# A helical minibinder against streptothricin hydrolase

The starting design is a helical minibinder of 89 residues that lays its second helix across bacterial streptothricin hydrolase. All structures and outcomes here are predictions from a model, and none has been checked by experiment.

Target sequence: MNTKKLDNPALILIDIQKGFHDIAYWGGDRNNVTAEEKAGELLEIWRNKKLPIFHIQHCSSNPNSILNETNPGNEFQNVVKPLEGEIIIKKNVNSAFIGTNLKELIDNAEITNLVIVGLTTDHCVSTTTRMAGNFGYNVYLVSDATATFNKKGLNGEEFSAELIHQTALASLNEEFAQVVDSEFIKEII

Starting design: SRASAFYRSQAERVDEARERWSRLRARLSGSGRRRAREKRLRANRLLRRARRARRRRGDSDEPSSEEVELYDELLALYDEMNAEYEAAQ

Predicted structure:
Amino acid sequence: MNTKKLDNPALILIDIQKGFHDIAYWGGDRNNVTAEEKAGELLEIWRNKKLPIFHIQHCSSNPNSILNETNPGNEFQNVVKPLEGEIIIKKNVNSAFIGTNLKELIDNAEITNLVIVGLTTDHCVSTTTRMAGNFGYNVYLVSDATATFNKKGLNGEEFSAELIHQTALASLNEEFAQVVDSEFIKEII
Amino acid sequence: SRASAFYRSQAERVDEARERWSRLRARLSGSGRRRAREKRLRANRLLRRARRARRRRGDSDEPSSEEVELYDELLALYDEMNAEYEAAQ
Repeated sequence: MNTKKLDNPALILIDIQKGFHDIAYWGGDRNNVTAEEKAGELLEIWRNKKLPIFHIQHCSSNPNSILNETNPGNEFQNVVKPLEGEIIIKKNVNSAFIGTNLKELIDNAEITNLVIVGLTTDHCVSTTTRMAGNFGYNVYLVSDATATFNKKGLNGEEFSAELIHQTALASLNEEFAQVVDSEFIKEII
Repeated sequence: SRASAFYRSQAERVDEARERWSRLRARLSGSGRRRAREKRLRANRLLRRARRARRRRGDSDEPSSEEVELYDELLALYDEMNAEYEAAQ
């Protein structure tokens, strides 16, 4: 293997919660139906190598939200269920860095390499990735381990989940992160 | 092409510099370790800018002047970091 290994990379799993099973709630269709399974594959590798793991949990302040703490949708999906002792970061806005201690934890652990997976490509994943890039972290965004949903345009257009996903990735790539697939990540950890 | 050869050569030099720095960083403590972290985060942003300049260049046979300048700045930053470690010994 000729590929250099990343130094102490952290896996950041964004909002992989049961509420995202309700496709109708989020816009009627989604892309990358195996994204959560790909995230789970990477999580198992991180556990085996004892590398840093951060589970991000969105806790909406809206009591009617499927991601409110009182809703079963707030629970982590089984494929990425945190183990005892793994760090959970709770947020109520799109960025995992706002109103949380995530940046402090990353900096105190002297982590500079971040690998981001989760939901959704164009919202929480995008916002967190943009901030991570601006902080100077070396960021990898895992395209086959992120997903999103259909979105209605300003003029009533129906944008497919795949179009929204690809345009979000294009906006992030080489500006804030390197967009790669999960197989590339497996070669460098 | 000359642009492809330039990119490969610079990427190898950056990888070597990063690896050397990782070993040297492990021997630092206190404010020296914090300063080294700040420079490494700056180096990460420079590398991302250099990659973006490469993408804007597209299929040109020559590396862009921006690309060349960013890699020069990036490698000089790693040299500065290594020199600070050696001075602290």

Early in helix 2, binder R33 and R37 form salt bridges with target E110 and D107, respectively. Midway along, binder L41, N44, R45 and R48 meet the region around target G136. Farther on, binder R52 and R55 pair with target E175 and E174. Helix 1 adds salt bridges through E19 and R25.

Each design is made from, and compared with, the best design so far. Residues belong to the binder unless marked as the target's.

## Helix 2 and the target's loops

The first design carries R48Q in helix 2, and predicted binding is reduced. R48 hydrogen-bonds to the backbone of target G133, Y137 and E175 and rests against target E174 and F176. With glutamine, the binder's placement becomes uncertain, perhaps because a shorter, neutral side chain cannot span these sites.

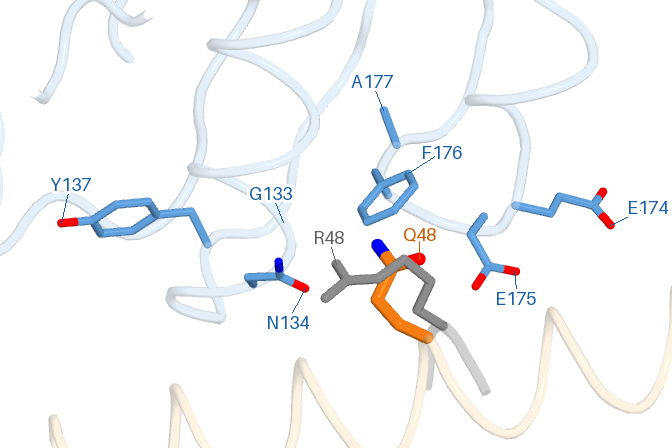
R48Q near target G133, Y137 and E175, with the old side chain gray, the new one orange and target residues blue. Each close-up shows one of several predicted models, with close polar atoms joined by dashes; a bond that most other predictions lack is treated as absent in the text.

With N44K and R51M, the modelled interaction gets much weaker. N44 hydrogen-bonds to the backbone of target G136, and R51 to target Q178. No reliable arrangement emerges for the variant, but lysine lacks asparagine's compact amide and methionine cannot donate arginine's hydrogen bond, so either could be responsible.

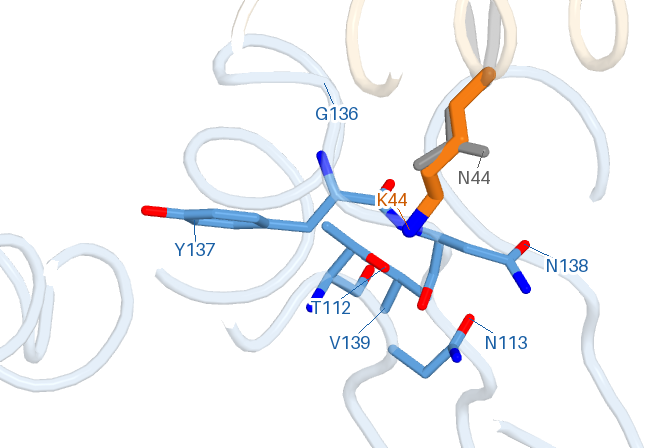
N44K laid onto the earlier pose, near target G136, Y137 and N138.

N44Y with R55Q gives a far poorer predicted binder, with no dependable placement. A bulky ring replaces the amide facing target G136, while position 55 loses the charge that pairs with target E174.

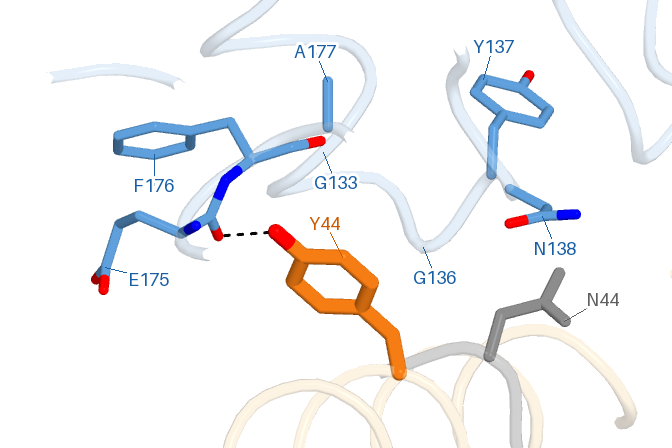
N44Y near target G136, Y137 and N138.

Combining E19I, N44Y and R48M makes predicted affinity much lower. Isoleucine cannot keep E19's salt bridge to target K4, and both side chains that bond to the backbone around target G136 change too. Lost polar contacts are a likely cause, though the new geometry is uncertain.

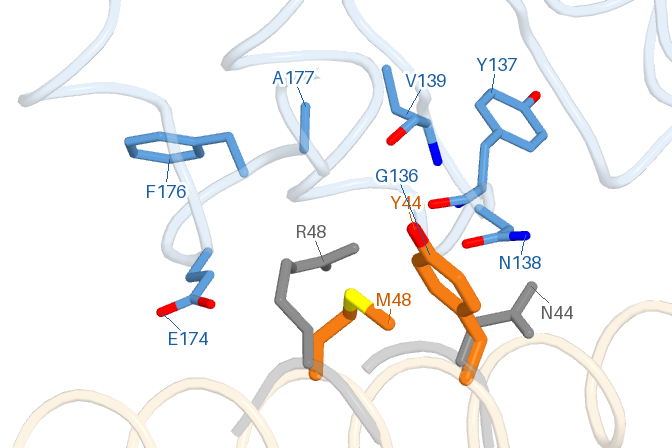
R48M and N44Y laid onto the earlier pose, near target G136, Y137 and F176.

The pair N44T and R52K is computed to be strongly unfavorable. Threonine remains polar, and lysine keeps the charge with which R52 pairs with target E175, yet the binder finds no clear position. Reach and hydrogen-bond geometry may matter beyond chemical class.

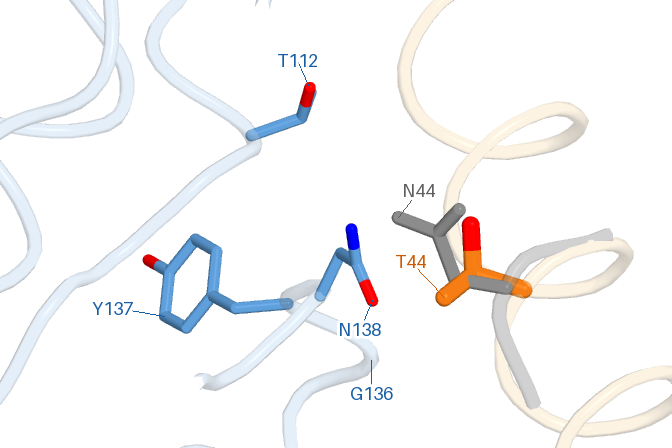
N44T near target T112, G136 and Y137.

L41W, R45S and R52F together greatly reduce predicted binding. L41 nestles against target T112, G136 and Y137, with R45 also against target G136. Tryptophan may crowd this spot, and phenylalanine cannot form a salt bridge with target E175, but there is no trustworthy structure to confirm either explanation.

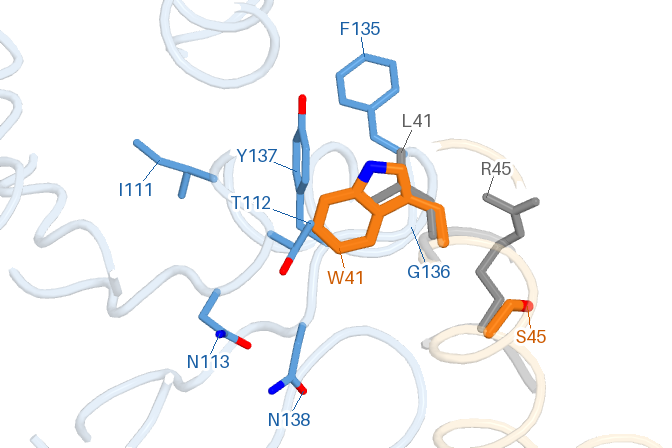
L41W and R45S laid onto the earlier pose, near target T112, G136 and Y137.

## Helix 1 and the surface around target E110 and T112

With R25K in helix 1 and R42Q in helix 2, predicted binding is essentially unchanged, and neither is kept. R25 forms salt bridges with target D7 and E110, whereas lysine only grazes target D7. Position 42 has no lasting contact either way. The R25 bridges therefore seem dispensable in this setting.

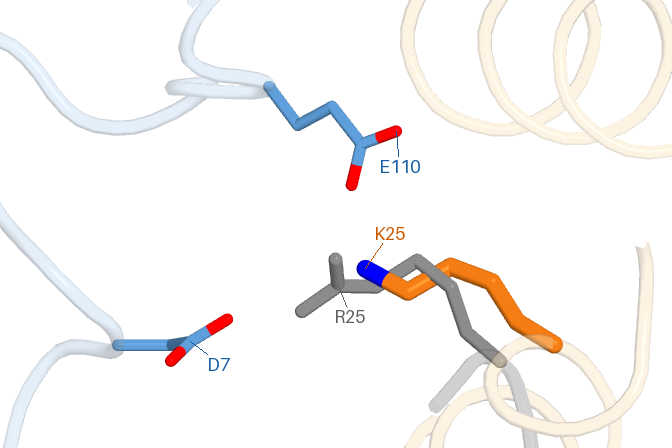
R25K beside target D7 and E110.

R25V with R48Q yields a poorer predicted binder whose placement is unclear. Valine cannot make R25's salt bridges, but R48Q is already unfavorable alone and could account for the decline.

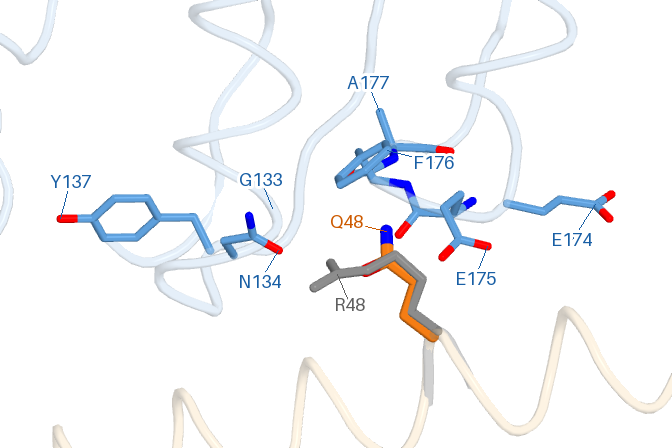
R48Q near target G133, Y137 and E175.

For R40H with N44F, both in helix 2, predicted affinity is lower. R40 only brushes target T112, while phenylalanine cannot reproduce N44's hydrogen bond to target G136. That loss is a plausible cause, although the new complex is poorly defined.

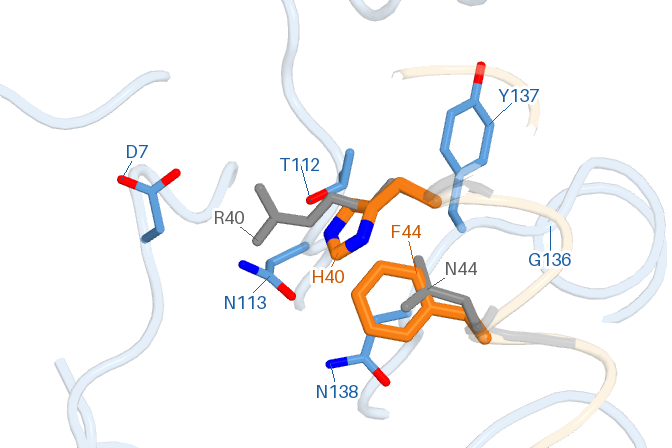
N44F and R40H near target T112, G136 and N138.

With S4E and A11S in helix 1, the modelled interaction gets stronger. Neither position holds a steady contact with the target before or after, so the contacts do not explain the gain. Both replacements are carried forward in the best design so far.

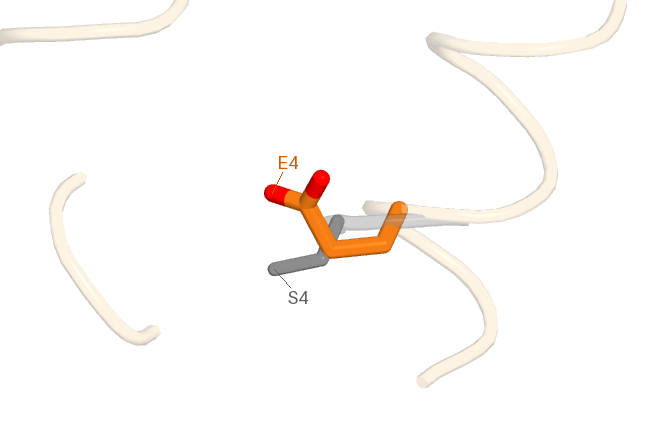
S4E, with no target residue close enough to be drawn.

R33V, R37A and R48G make a far poorer predicted binder, with no settled position. These side chains cannot supply the arginines' salt bridges to target E110 and D107 or their hydrogen bonds to the target backbone. Glycine may also loosen helix 2.

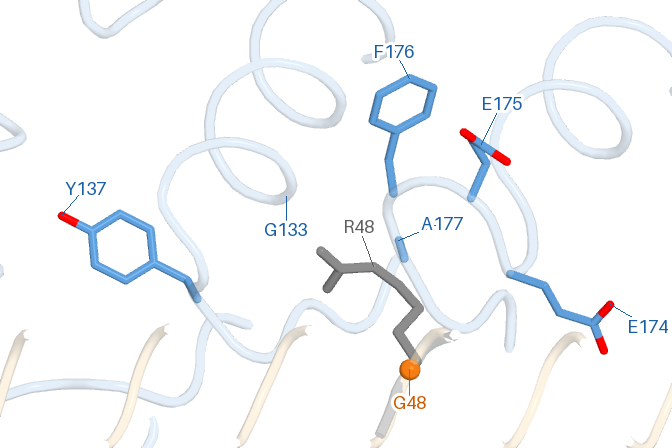
R48G laid onto the earlier pose, near target G133, Y137 and E175.

R40I, R48Q and L75F together improve predicted binding, and all three join the best design so far. I40 packs against target T112, which arginine only skimmed; its branched hydrocarbon may suit threonine's methyl group. Q48 keeps just the backbone hydrogen bond to target G133, and position 75 in helix 3 still has no steady contact.

Elsewhere, D15 and S22 gain contacts with target K4 and D7, respectively, R25 bonds to the backbone of target E110, and R52 loses contact with target E174. Because R48Q alone is unfavorable in the starting design, its companions or the altered helix 1 may compensate. No single replacement can be credited.

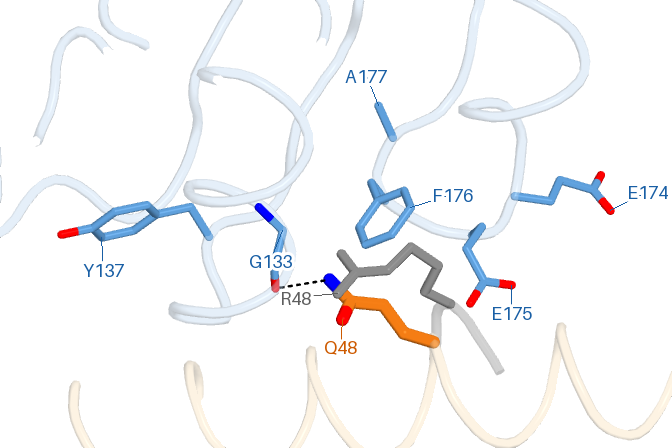
R48Q near target G133, Y137 and E175.

Predicted affinity is much lower with R25D, I40V and N44Q. The resulting placement is doubtful, but chemistry suggests several causes. Aspartate may repel target D7 and E110, valine offers less surface to target T112, and glutamine's extra length may misplace the amide that bonds to target G136.

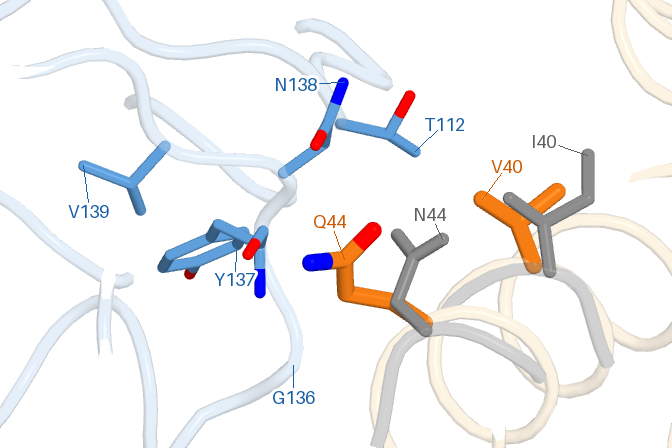
N44Q and I40V laid onto the earlier pose, near target T112 and G136.

## The target's N-terminal stretch and acidic patches

S22R in helix 1 is computed to be favorable and is carried forward. Serine touches target D7, while the longer arginine lies against both target K5 and D7. Nearby, R18 gains a hydrogen bond to target N138, and W21 both bonds to and rests on target D7. E19's packing against target K4 and R25's bond to the backbone of target E110 are lost. The benefit may come partly from reseating helix 1, since R22 itself shows no salt bridge.

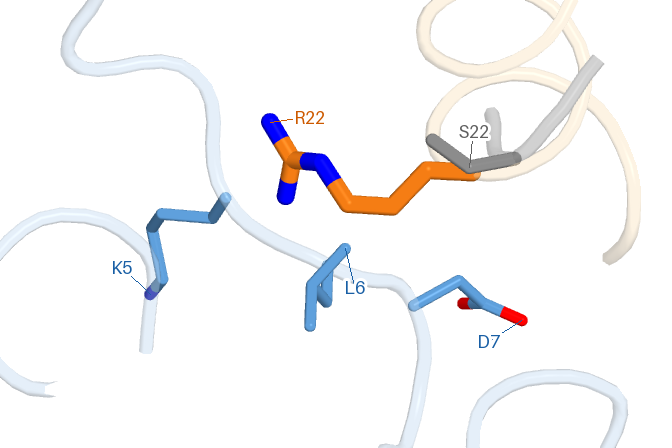
S22R beside target K5, L6 and D7.

With W21L and R37Y, the modelled interaction gets much weaker. Leucine loses tryptophan's hold on target D7. Tyrosine preserves R37's packing and its bond to the backbone of target I111, but offers target D107 a neutral hydrogen bond in place of a salt bridge. Q48 gains a backbone bond to target Y137, while R18 and R22 lose target N138 and K5. Either replacement could drive the decline.

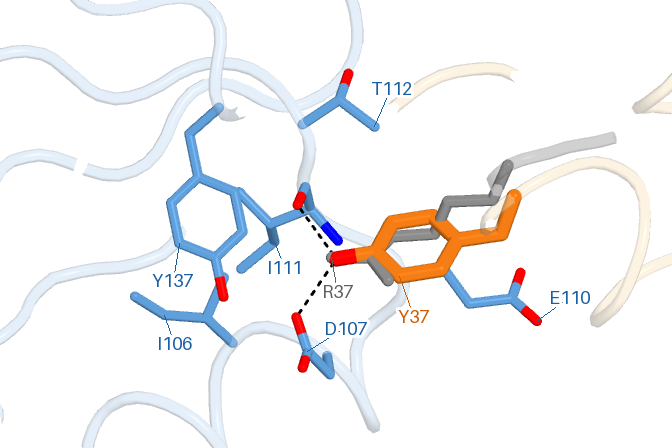
R37Y among target D107, E110, I111 and T112.

R25K, R45Y and R55K sharply reduce predicted binding. R25 pairs with target D7 and E110, R45 bonds to the backbone of target F135, and R55 bonds to the backbone of target E174 while pairing with target E175. All three new side chains make only glancing contact, and R18 and W21 lose their hydrogen bonds. R25K was tolerated earlier, which points toward the other two, although the background has since changed.

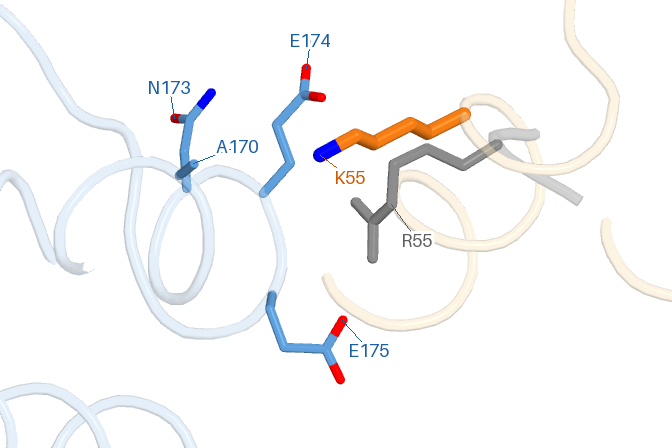
R55K near target A170, N173, E174 and E175.

R37P alone gives a far poorer predicted binder. Proline keeps none of arginine's contacts with target D107, E110, I111 and T112. Helix 1 also loses contacts through R18, W21 and R22, possibly because proline distorts helix 2 and shifts the binder.

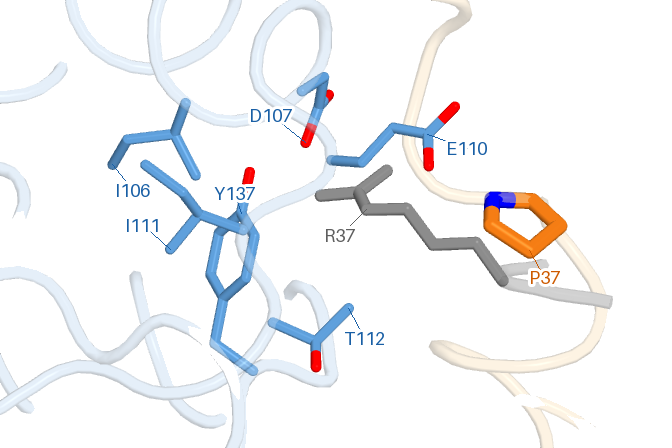
R37P near target D107, E110, I111 and T112.

With R37G, predicted affinity is much lower, and the binder cannot be placed reliably. Glycine has no side chain to reach target D107 or I111. Like proline, it may destabilize the helix, but the feature shared by every replacement tried here is loss of the charge facing target D107.

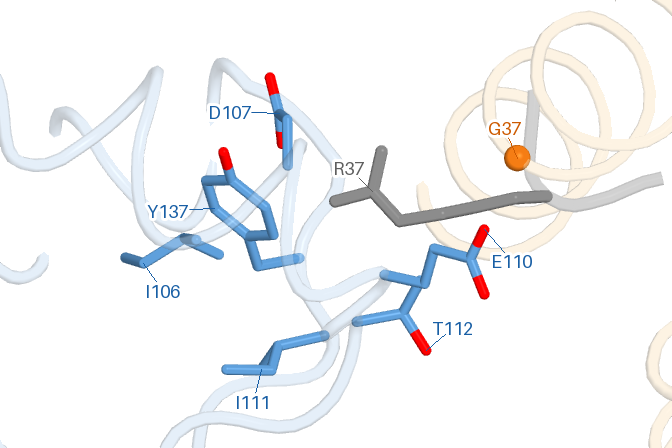
R37G near target D107, E110, I111 and T112.

## The interface as a whole

The best design overall carries S4E, A11S, S22R, R40I, R48Q and L75F. It is a far better predicted binder than the starting design, and its interface is modelled with confidence.

Final design: SRAEAFYRSQSERVDEARERWRRLRARLSGSGRRRAREKILRANRLLQRARRARRRRGDSDEPSSEEVELYDELFALYDEMNAEYEAAQ

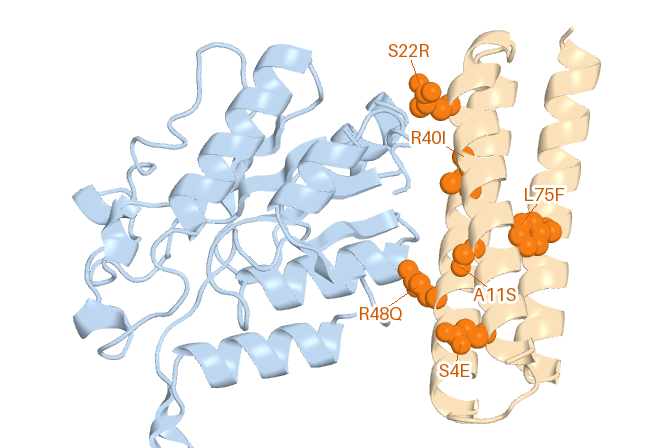
The final complex, with the target pale blue, the binder pale orange and side chains that differ from the start as orange spheres.

The predictions favor a helix with arginines facing both acidic patches: R33 and R37 toward target E110 and D107, and R52, R54 and R55 toward target E174 and E175. The evidence is most direct for R37. Between the patches, they favor aliphatic I40 and L41 against target T112, with N44 and R45 bonding to the backbone of target G136 and F135. Every design that replaces N44 is a poorer predicted binder, although none changes it alone. Position 48 appears to need a hydrogen-bond donor for target G133, with glutamine favored only in combination.

On helix 1, the predictions favor arginine at 22, flanked by W21 and R25 around target D7. They argue against proline or glycine at 37 and, less directly, against changing the small amide at 44, stripping charge opposite the acidic patches, or assuming that lysine can always stand in for arginine.